Designing a minibinder against a bacterial NifU N-terminal domain

A protein surface that mixes hydrophobic side chains with arginines poses a chemical problem: a binder must cover the nonpolar parts without stranding charges away from water. Such a site was the subject here, on the NifU N-terminal domain-containing protein of the bacterial NIF system for FeS cluster assembly. All structures and binding effects below were computed, and would need experiments to confirm them.

Target sequence: MTRDTIYRDILLEHARHPKNSGRLENPGLSASVHNPLCGDELELTLALSGELIQDCRTIVRGCSICQASASIMSEMIIKKTLKEAIITGRLFDESLRKDNEDVPEMVEPLRPFLALKAHRSRIKCMKLAWDALEECANQDKSPNYT

Starting binder sequence: SKRELRAIVRRLRSPRMAEVIREGIANGDTADTIAFWLEINEMDEKDPAKRREYRRLLREVKALAAEEEAAAQQ

Computed backbone of the complex, before any changes:
Amino acid sequence: MTRDTIYRDILLEHARHPKNSGRLENPGLSASVHNPLCGDELELTLALSGELIQDCRTIVRGCSICQASASIMSEMIIKKTLKEAIITGRLFDESLRKDNEDVPEMVEPLRPFLALKAHRSRIKCMKLAWDALEECANQDKSPNYT
Amino acid sequence: SKRELRAIVRRLRSPRMAEVIREGIANGDTADTIAFWLEINEMDEKDPAKRREYRRLLREVKALAAEEEAAAQQ
């Protein structure tokens, strides 16, 4: 059993049985993003307790790669601070753009996607959930509600 | 092997399925990786007849992957 076979099985499992699917009824933060090339859509809802992400739910209307990415992201970021989650997503984006095999420990659960980065047309599918997370962070910095 | 994968492509009538295999060959993918992408495309396909075609193709490509893995283990 090769490392690549294990990675692909992980992705297939998350695509078939995505974790944390759905929408939180009263989220602290929410965002909707889309992939304009293929029409994939993703909705992210977060429940926060102070700086910590207490719960994360996603709805994906799109390809199975996007579904697997949202599922894995949701597991990685629950019980993390929003800041830690954002740093993880940015390190993932950097790792997708580089040709080296060195992967930060924070990004280790995303190795199955990094093994597939030669498929450039799928990079947006791999990142769409993390783009939604960035959008949530931008709303956290939004103007005063006063 | 690439030779066997190209033979499969020549027999395919579906341009989309052939393109999945051609892209894998161009990227240097193993048969196992190409089987993965065929499985992704099958899961994304809504037409039951096309899903059945993907599954037939997938069985053939997985057989190649298993033969390649077995040869490498011996």

The 74-residue binder met the target mainly through its third helix. Each trial was made on, and compared with, the best design so far, called the template.

Trial 1. According to the prediction, the W37M variant bound less well than the template. The binder's Trp37 had lain against target Ile65, Leu116, His119 and Arg122, with a hydrogen bond to His119. Methionine reached only His119 and Arg122, so losing that bond and the hydrophobic contacts probably cost binding in this setting.

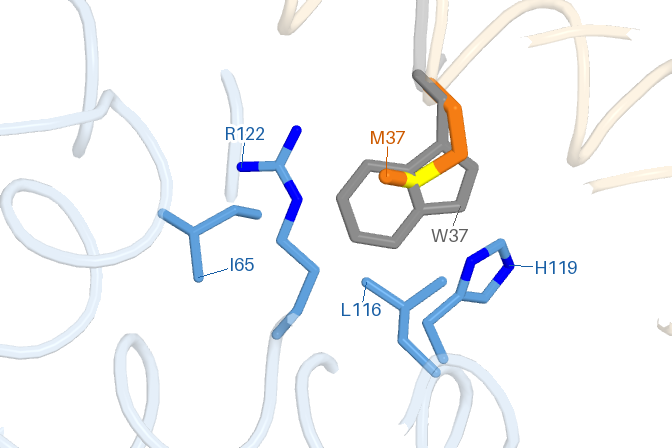
W37M near target Ile65, Leu116, His119 and Arg122, with the old side chain gray, the new one orange and target residues blue. Each close-up shows one of several predicted models, with close polar atoms joined by dashes; the text counts only contacts that most of the models share.

Trial 2. With W37Q swapped in, the design became a weaker binder in the model. Glutamine hydrogen-bonded to target His119 and Arg122 and still touched Leu116, but both it and the binder's Phe36 lost target Ile65. Extra polar bonding apparently could not replace the nonpolar cover.

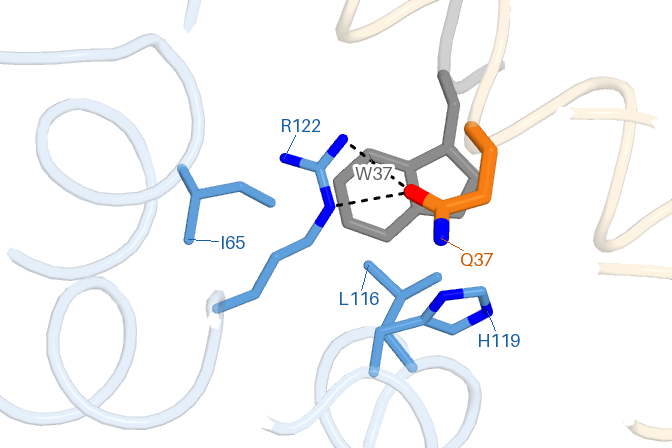
W37Q beside target Ile65, Leu116, His119 and Arg122.

Trial 3. The D32S complex was computed to hold about as tightly as the template. The binder's Asp32 had formed a hydrogen bond to target Thr5 and a salt bridge with Arg8, whereas serine made only a hydrogen bond to Arg8. The salt bridge seemed dispensable, perhaps because water competes well for such charges. The mutation was not kept.

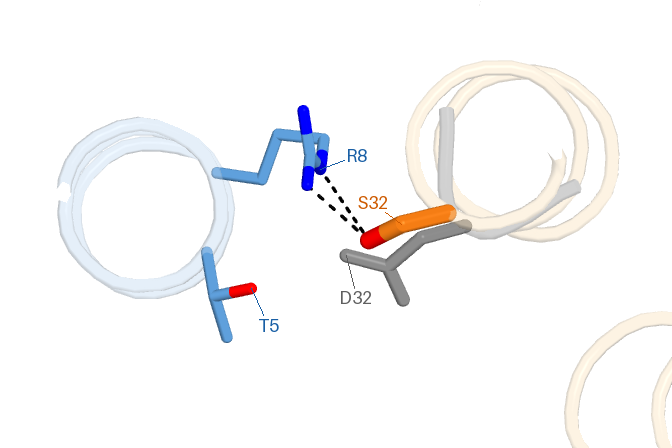
D32S with target Thr5 and Arg8.

Trial 4. The model estimated that N41D and M43Y together diminished binding. The binder's Asn41 had only grazed target Arg122, and aspartate formed a salt bridge with it. However, the binder's Met43 had rested on target Ala15 and Arg16, while tyrosine kept only Arg16, and the binder's Glu39 lost target Leu12. The new ion pair did not make up for the other changes.

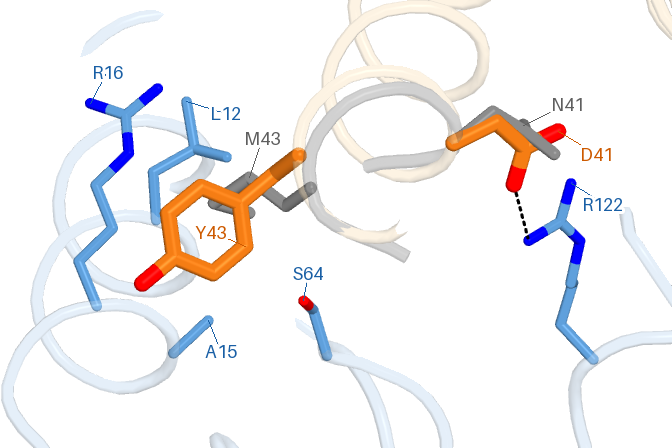
N41D and M43Y among target Leu12, Ala15, Arg16, Ser64 and Arg122.

Trial 5. Once M43Y was introduced alone, the predicted interaction weakened greatly. Tyrosine again touched target Arg16 but not Ala15, suggesting that the rigid ring fitted this arrangement less well than flexible methionine. Because the loss exceeded that of trial 4, Asp41 had probably softened the damage there.

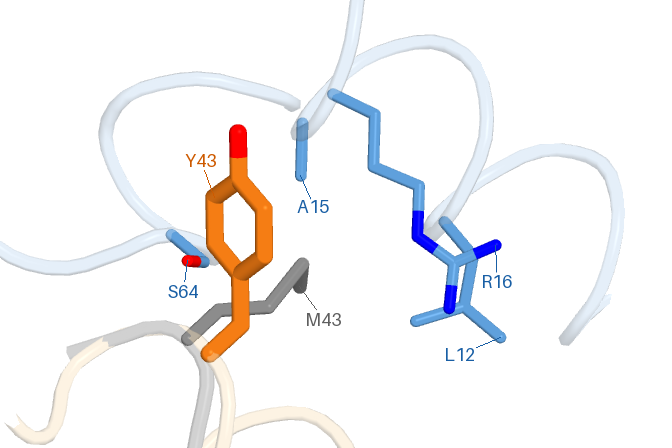
M43Y near target Leu12, Ala15, Arg16 and Ser64.

Trial 6. For F36H, the computed verdict was severely detrimental. The binder's Phe36 had nestled among target Arg8, Leu11, Leu12, Ile65 and Leu116. With histidine, the binder could not be placed reliably, so no new contacts could be read. A smaller, polar ring is plausibly a poor match for such hydrophobic surroundings.

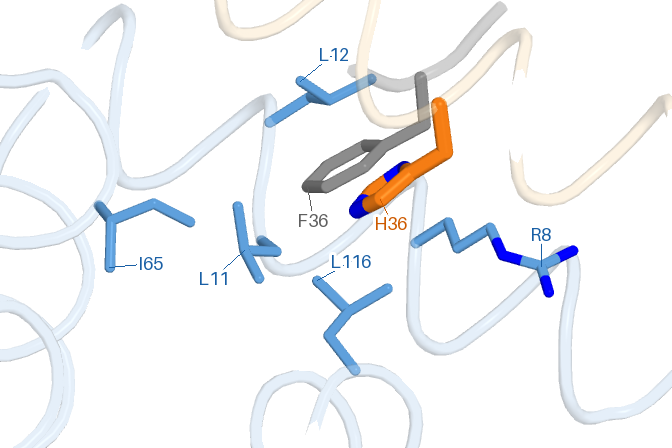
F36H with target Arg8, Leu11, Leu12, Ile65 and Leu116.

Trial 7. The variant combining W37M and M43Y was predicted to bind far worse than the template, and no dependable complex emerged. Each mutation had been unfavorable alone. Disturbing the contacts around both target Ile65 and target Ala15 may have left too little to fix the helix in place.

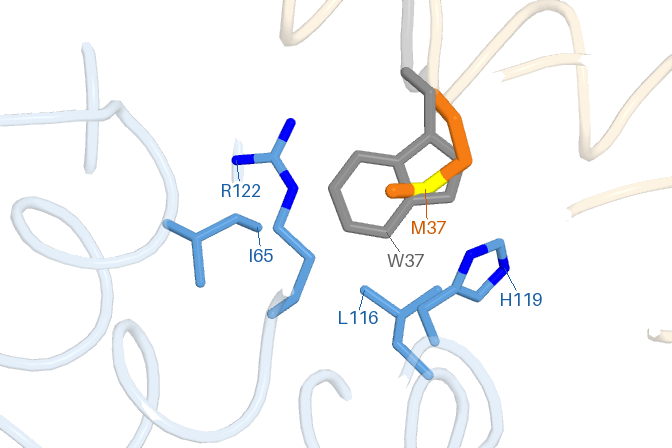
W37M against target Ile65, Leu116, His119 and Arg122.

Trial 8. With D32S and M43Y swapped in, the expected binding was much weaker. The binder's Ser32 now scarcely reached target Thr5 and Arg8, and its Tyr43 touched only target Arg16. Given trials 3 and 5, the tyrosine was the likelier cause.

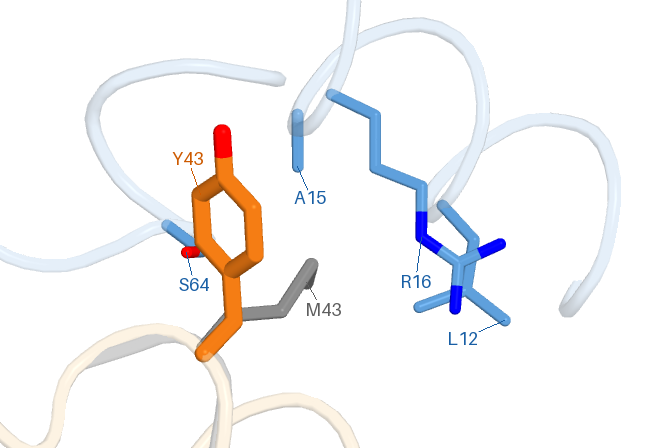
M43Y beside target Leu12, Ala15, Arg16 and Ser64.

Trial 9. The complex carrying T33E and W37M was modelled as less tight than the template. The binder's Thr33 had hydrogen-bonded to target Arg8, but glutamate hardly touched it, despite their opposite charges. The binder's Met37 rested only on target His119, and its Phe36 lost target Ile65. Glutamate offered no evident rescue of the methionine.

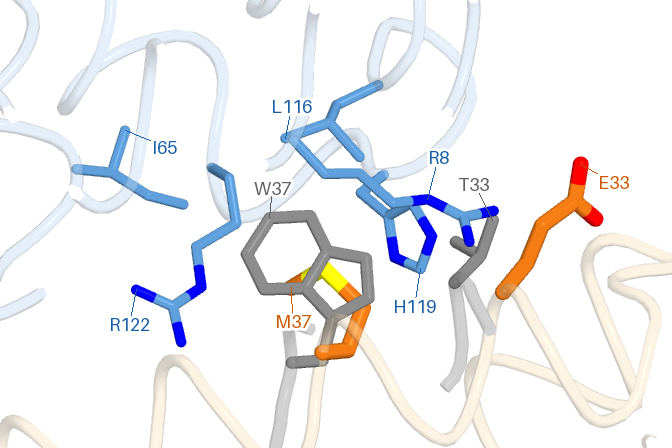
T33E and W37M with target Arg8, Ile65, Leu116, His119 and Arg122.

Trial 10. The model estimated that D32S with T33A boosted binding, and this variant became the template. The binder's Ser32 kept a hydrogen bond to target Arg8, while its Ala33 gave one up. Since D32S alone had been neutral, alanine probably made the difference, at least alongside serine. The contacts did not explain the gain, although alanine generally suits a helix better than threonine does.

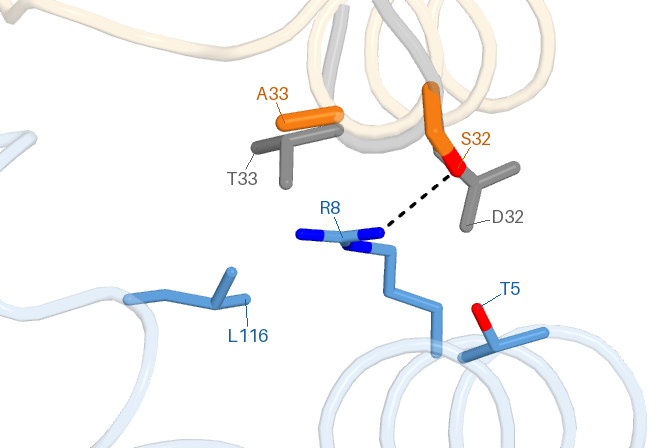
D32S and T33A near target Thr5, Arg8 and Leu116.

Trial 11. When W37M was introduced into this template, the computed interaction weakened. Methionine touched target His119 alone, giving up tryptophan's hydrogen bond and its contacts with Ile65, Leu116 and Arg122. The changes at binder positions 32 and 33 had evidently not helped it fill that space.

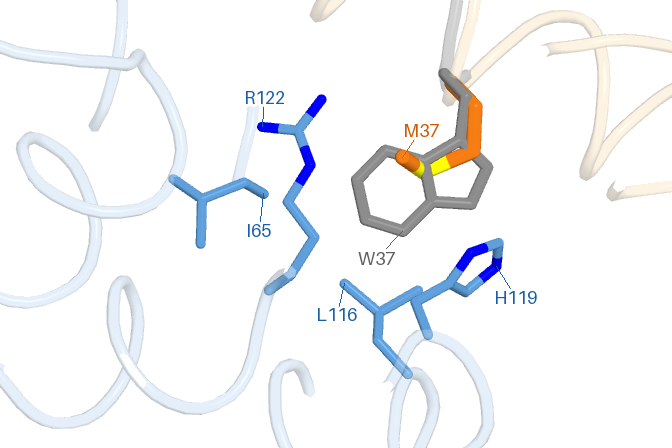
W37M among target Ile65, Leu116, His119 and Arg122.

Trial 12. For D29A with W37M, the predicted verdict was beneficial, and both entered the template. The binder's loop residue Asp29 had hydrogen-bonded to target His119, whereas alanine only brushed Ala118. The binder's Met37 now reached target Ile65, Leu116, His119 and Arg122, and its Glu23 gained hydrogen bonds to the backbone of target Arg120 and Ser121. D29A was the only difference from trial 11, so releasing the loop's bond may have let the binder settle into a position that suited methionine.

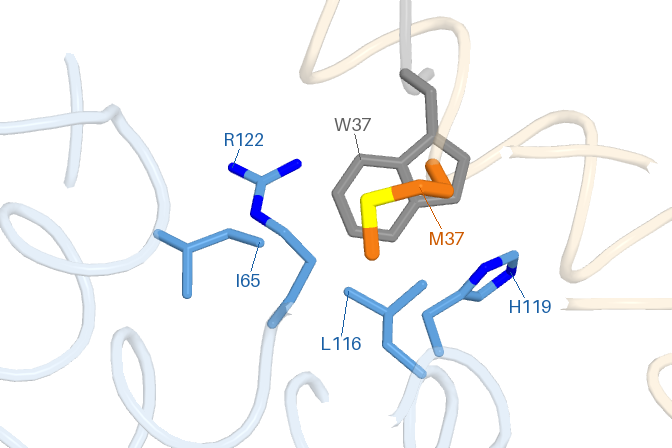
W37M with target Ile65, Leu116, His119 and Arg122.

Trial 13. According to the prediction, the variant with I40N and E69K bound far worse, and its placement was uncertain. The binder's Ile40 had sat against target Leu11 and Ile65, while its Glu69 had only skimmed target Thr2. A polar amide between hydrophobic residues was the more obvious suspect, but the mutations were not separated.

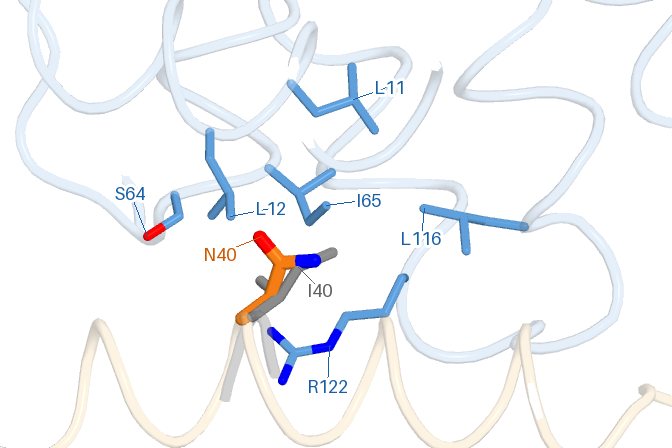
I40N near target Leu11, Leu12, Ser64, Ile65, Leu116 and Arg122.

Trial 14. With R16E and E39F swapped in, the design was expected to bind much like the template, which was retained. Replacing the binder's Arg16 removed a positive charge near target Arg122, though the glutamate found no steady partner. At binder position 39, a salt bridge with target Arg8 gave way to ring contacts with Arg8 and Leu12. Gains and losses may have cancelled.

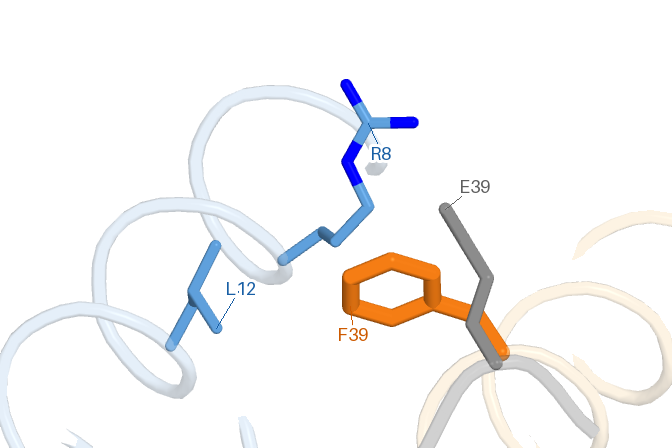
E39F beside target Arg8 and Leu12.

Trial 15. The N27Y complex was computed to be far less tight than the template. The binder's Asn27 had hydrogen-bonded to the backbone of target Ala118 and lain against Ala118 and Arg120. Tyrosine touched target Lys117 and Ala118 without that bond, and the binder's Glu23 lost its bonds to the target's Arg120 and Ser121 backbone. The bulky ring seemed to disrupt a network that new polar contacts elsewhere could not replace.

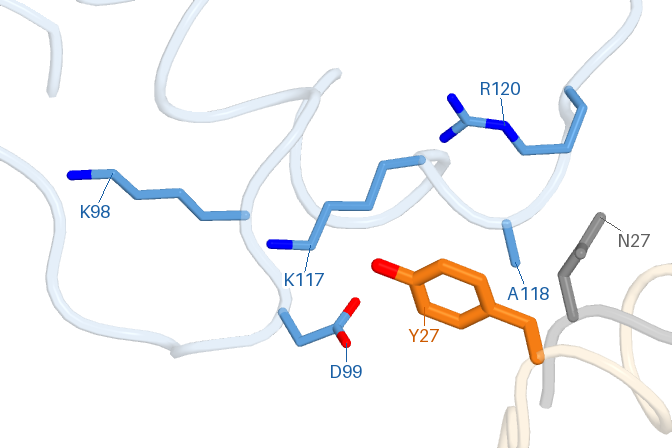
N27Y among target Lys98, Asp99, Lys117, Ala118 and Arg120.

Trial 16. The model estimated that M43Y boosted binding on this template, and it was carried forward. The binder's Met43 had by now been resting on target Leu12 and Arg16, and tyrosine lay against Leu12 and Ser64. The binder's Phe36 also gained target Asp4 and Ala115, and the backbone of its Ala33 hydrogen-bonded to Asp4. In trial 5 the ring had found only target Arg16, so the intervening mutations had probably repositioned the helix enough to accommodate it.

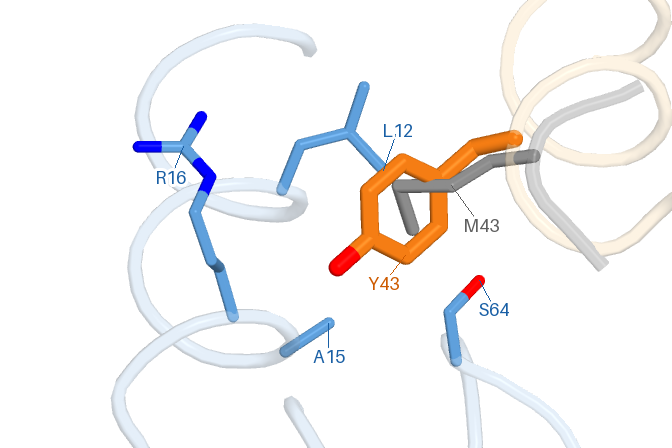
M43Y with target Leu12, Ala15, Arg16 and Ser64.

Trial 17. Once F36D and E39Y were introduced, the predicted interaction weakened. The binder's Asp36 formed a salt bridge with target Arg8, but sat near the like charge of Asp4 and abandoned Tyr7, Leu11, Pro112, Ala115 and Leu116. The binder's Tyr39 traded a salt bridge for ring contacts with target Arg8 and Leu12. Losing Phe36 was the likelier cause, although neither mutation was tried alone.

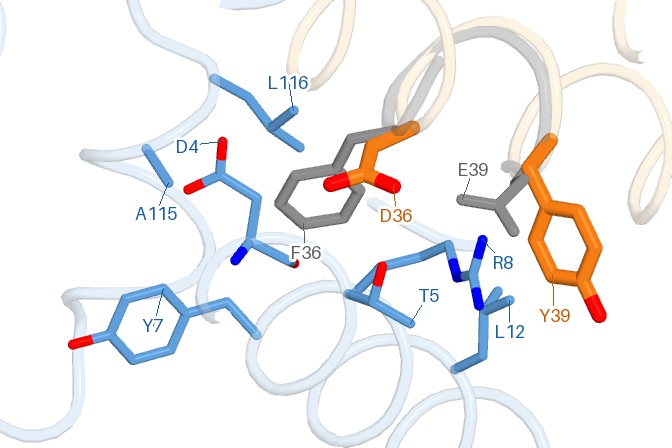
F36D and E39Y near target Asp4, Thr5, Tyr7, Arg8, Leu12, Ala115 and Leu116.

The best design overall came from trial 16 and carried D29A, D32S, T33A, W37M and M43Y. It was predicted to bind far better than the starting design, with a confidently modelled interface.

Final binder sequence: SKRELRAIVRRLRSPRMAEVIREGIANGATASAIAFMLEINEYDEKDPAKRREYRRLLREVKALAAEEEAAAQQ

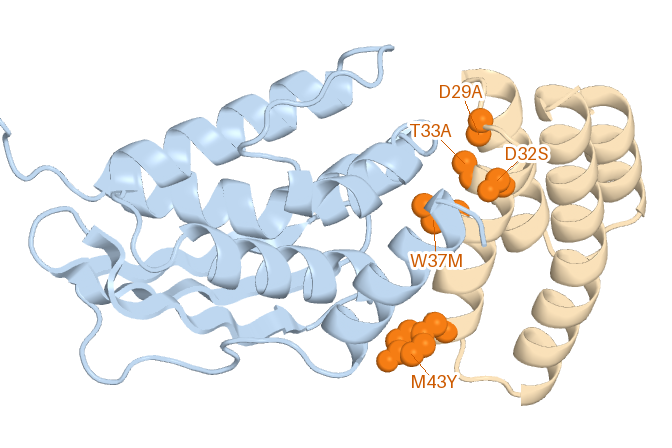
The final complex, with the target pale blue, the binder pale orange and side chains that differ from the start as orange spheres.

The predictions favored a hydrophobic face on the binder's third helix. Phe36 covered the target surface around Tyr7, Leu11 and Leu116, Ile40 met target Leu11 and Ile65, and position 37 needed a nonpolar side chain that reached target Ile65 and Leu116. Every variant with histidine or aspartate at 36, glutamine at 37 or asparagine at 40 fared worse, though some carried a second mutation.

Around that core, the favored design used the binder's Asn27 and Glu23 to hydrogen-bond to the target backbone at Ala118, Arg120 and Ser121, and a bulky ring at 27 was best avoided. The binder's Asp44 bonded to target Ser64 but was never varied. Small, uncharged residues were favored in combination at binder positions 29, 32 and 33, while new salt bridges to the target's arginines did not ensure a gain. Finally, the predictions favored Met37 only once Ala29 was present, and Tyr43 only on the later template, where it reached target Leu12 and Ser64. Both side chains had to be judged together with the rest of the binder.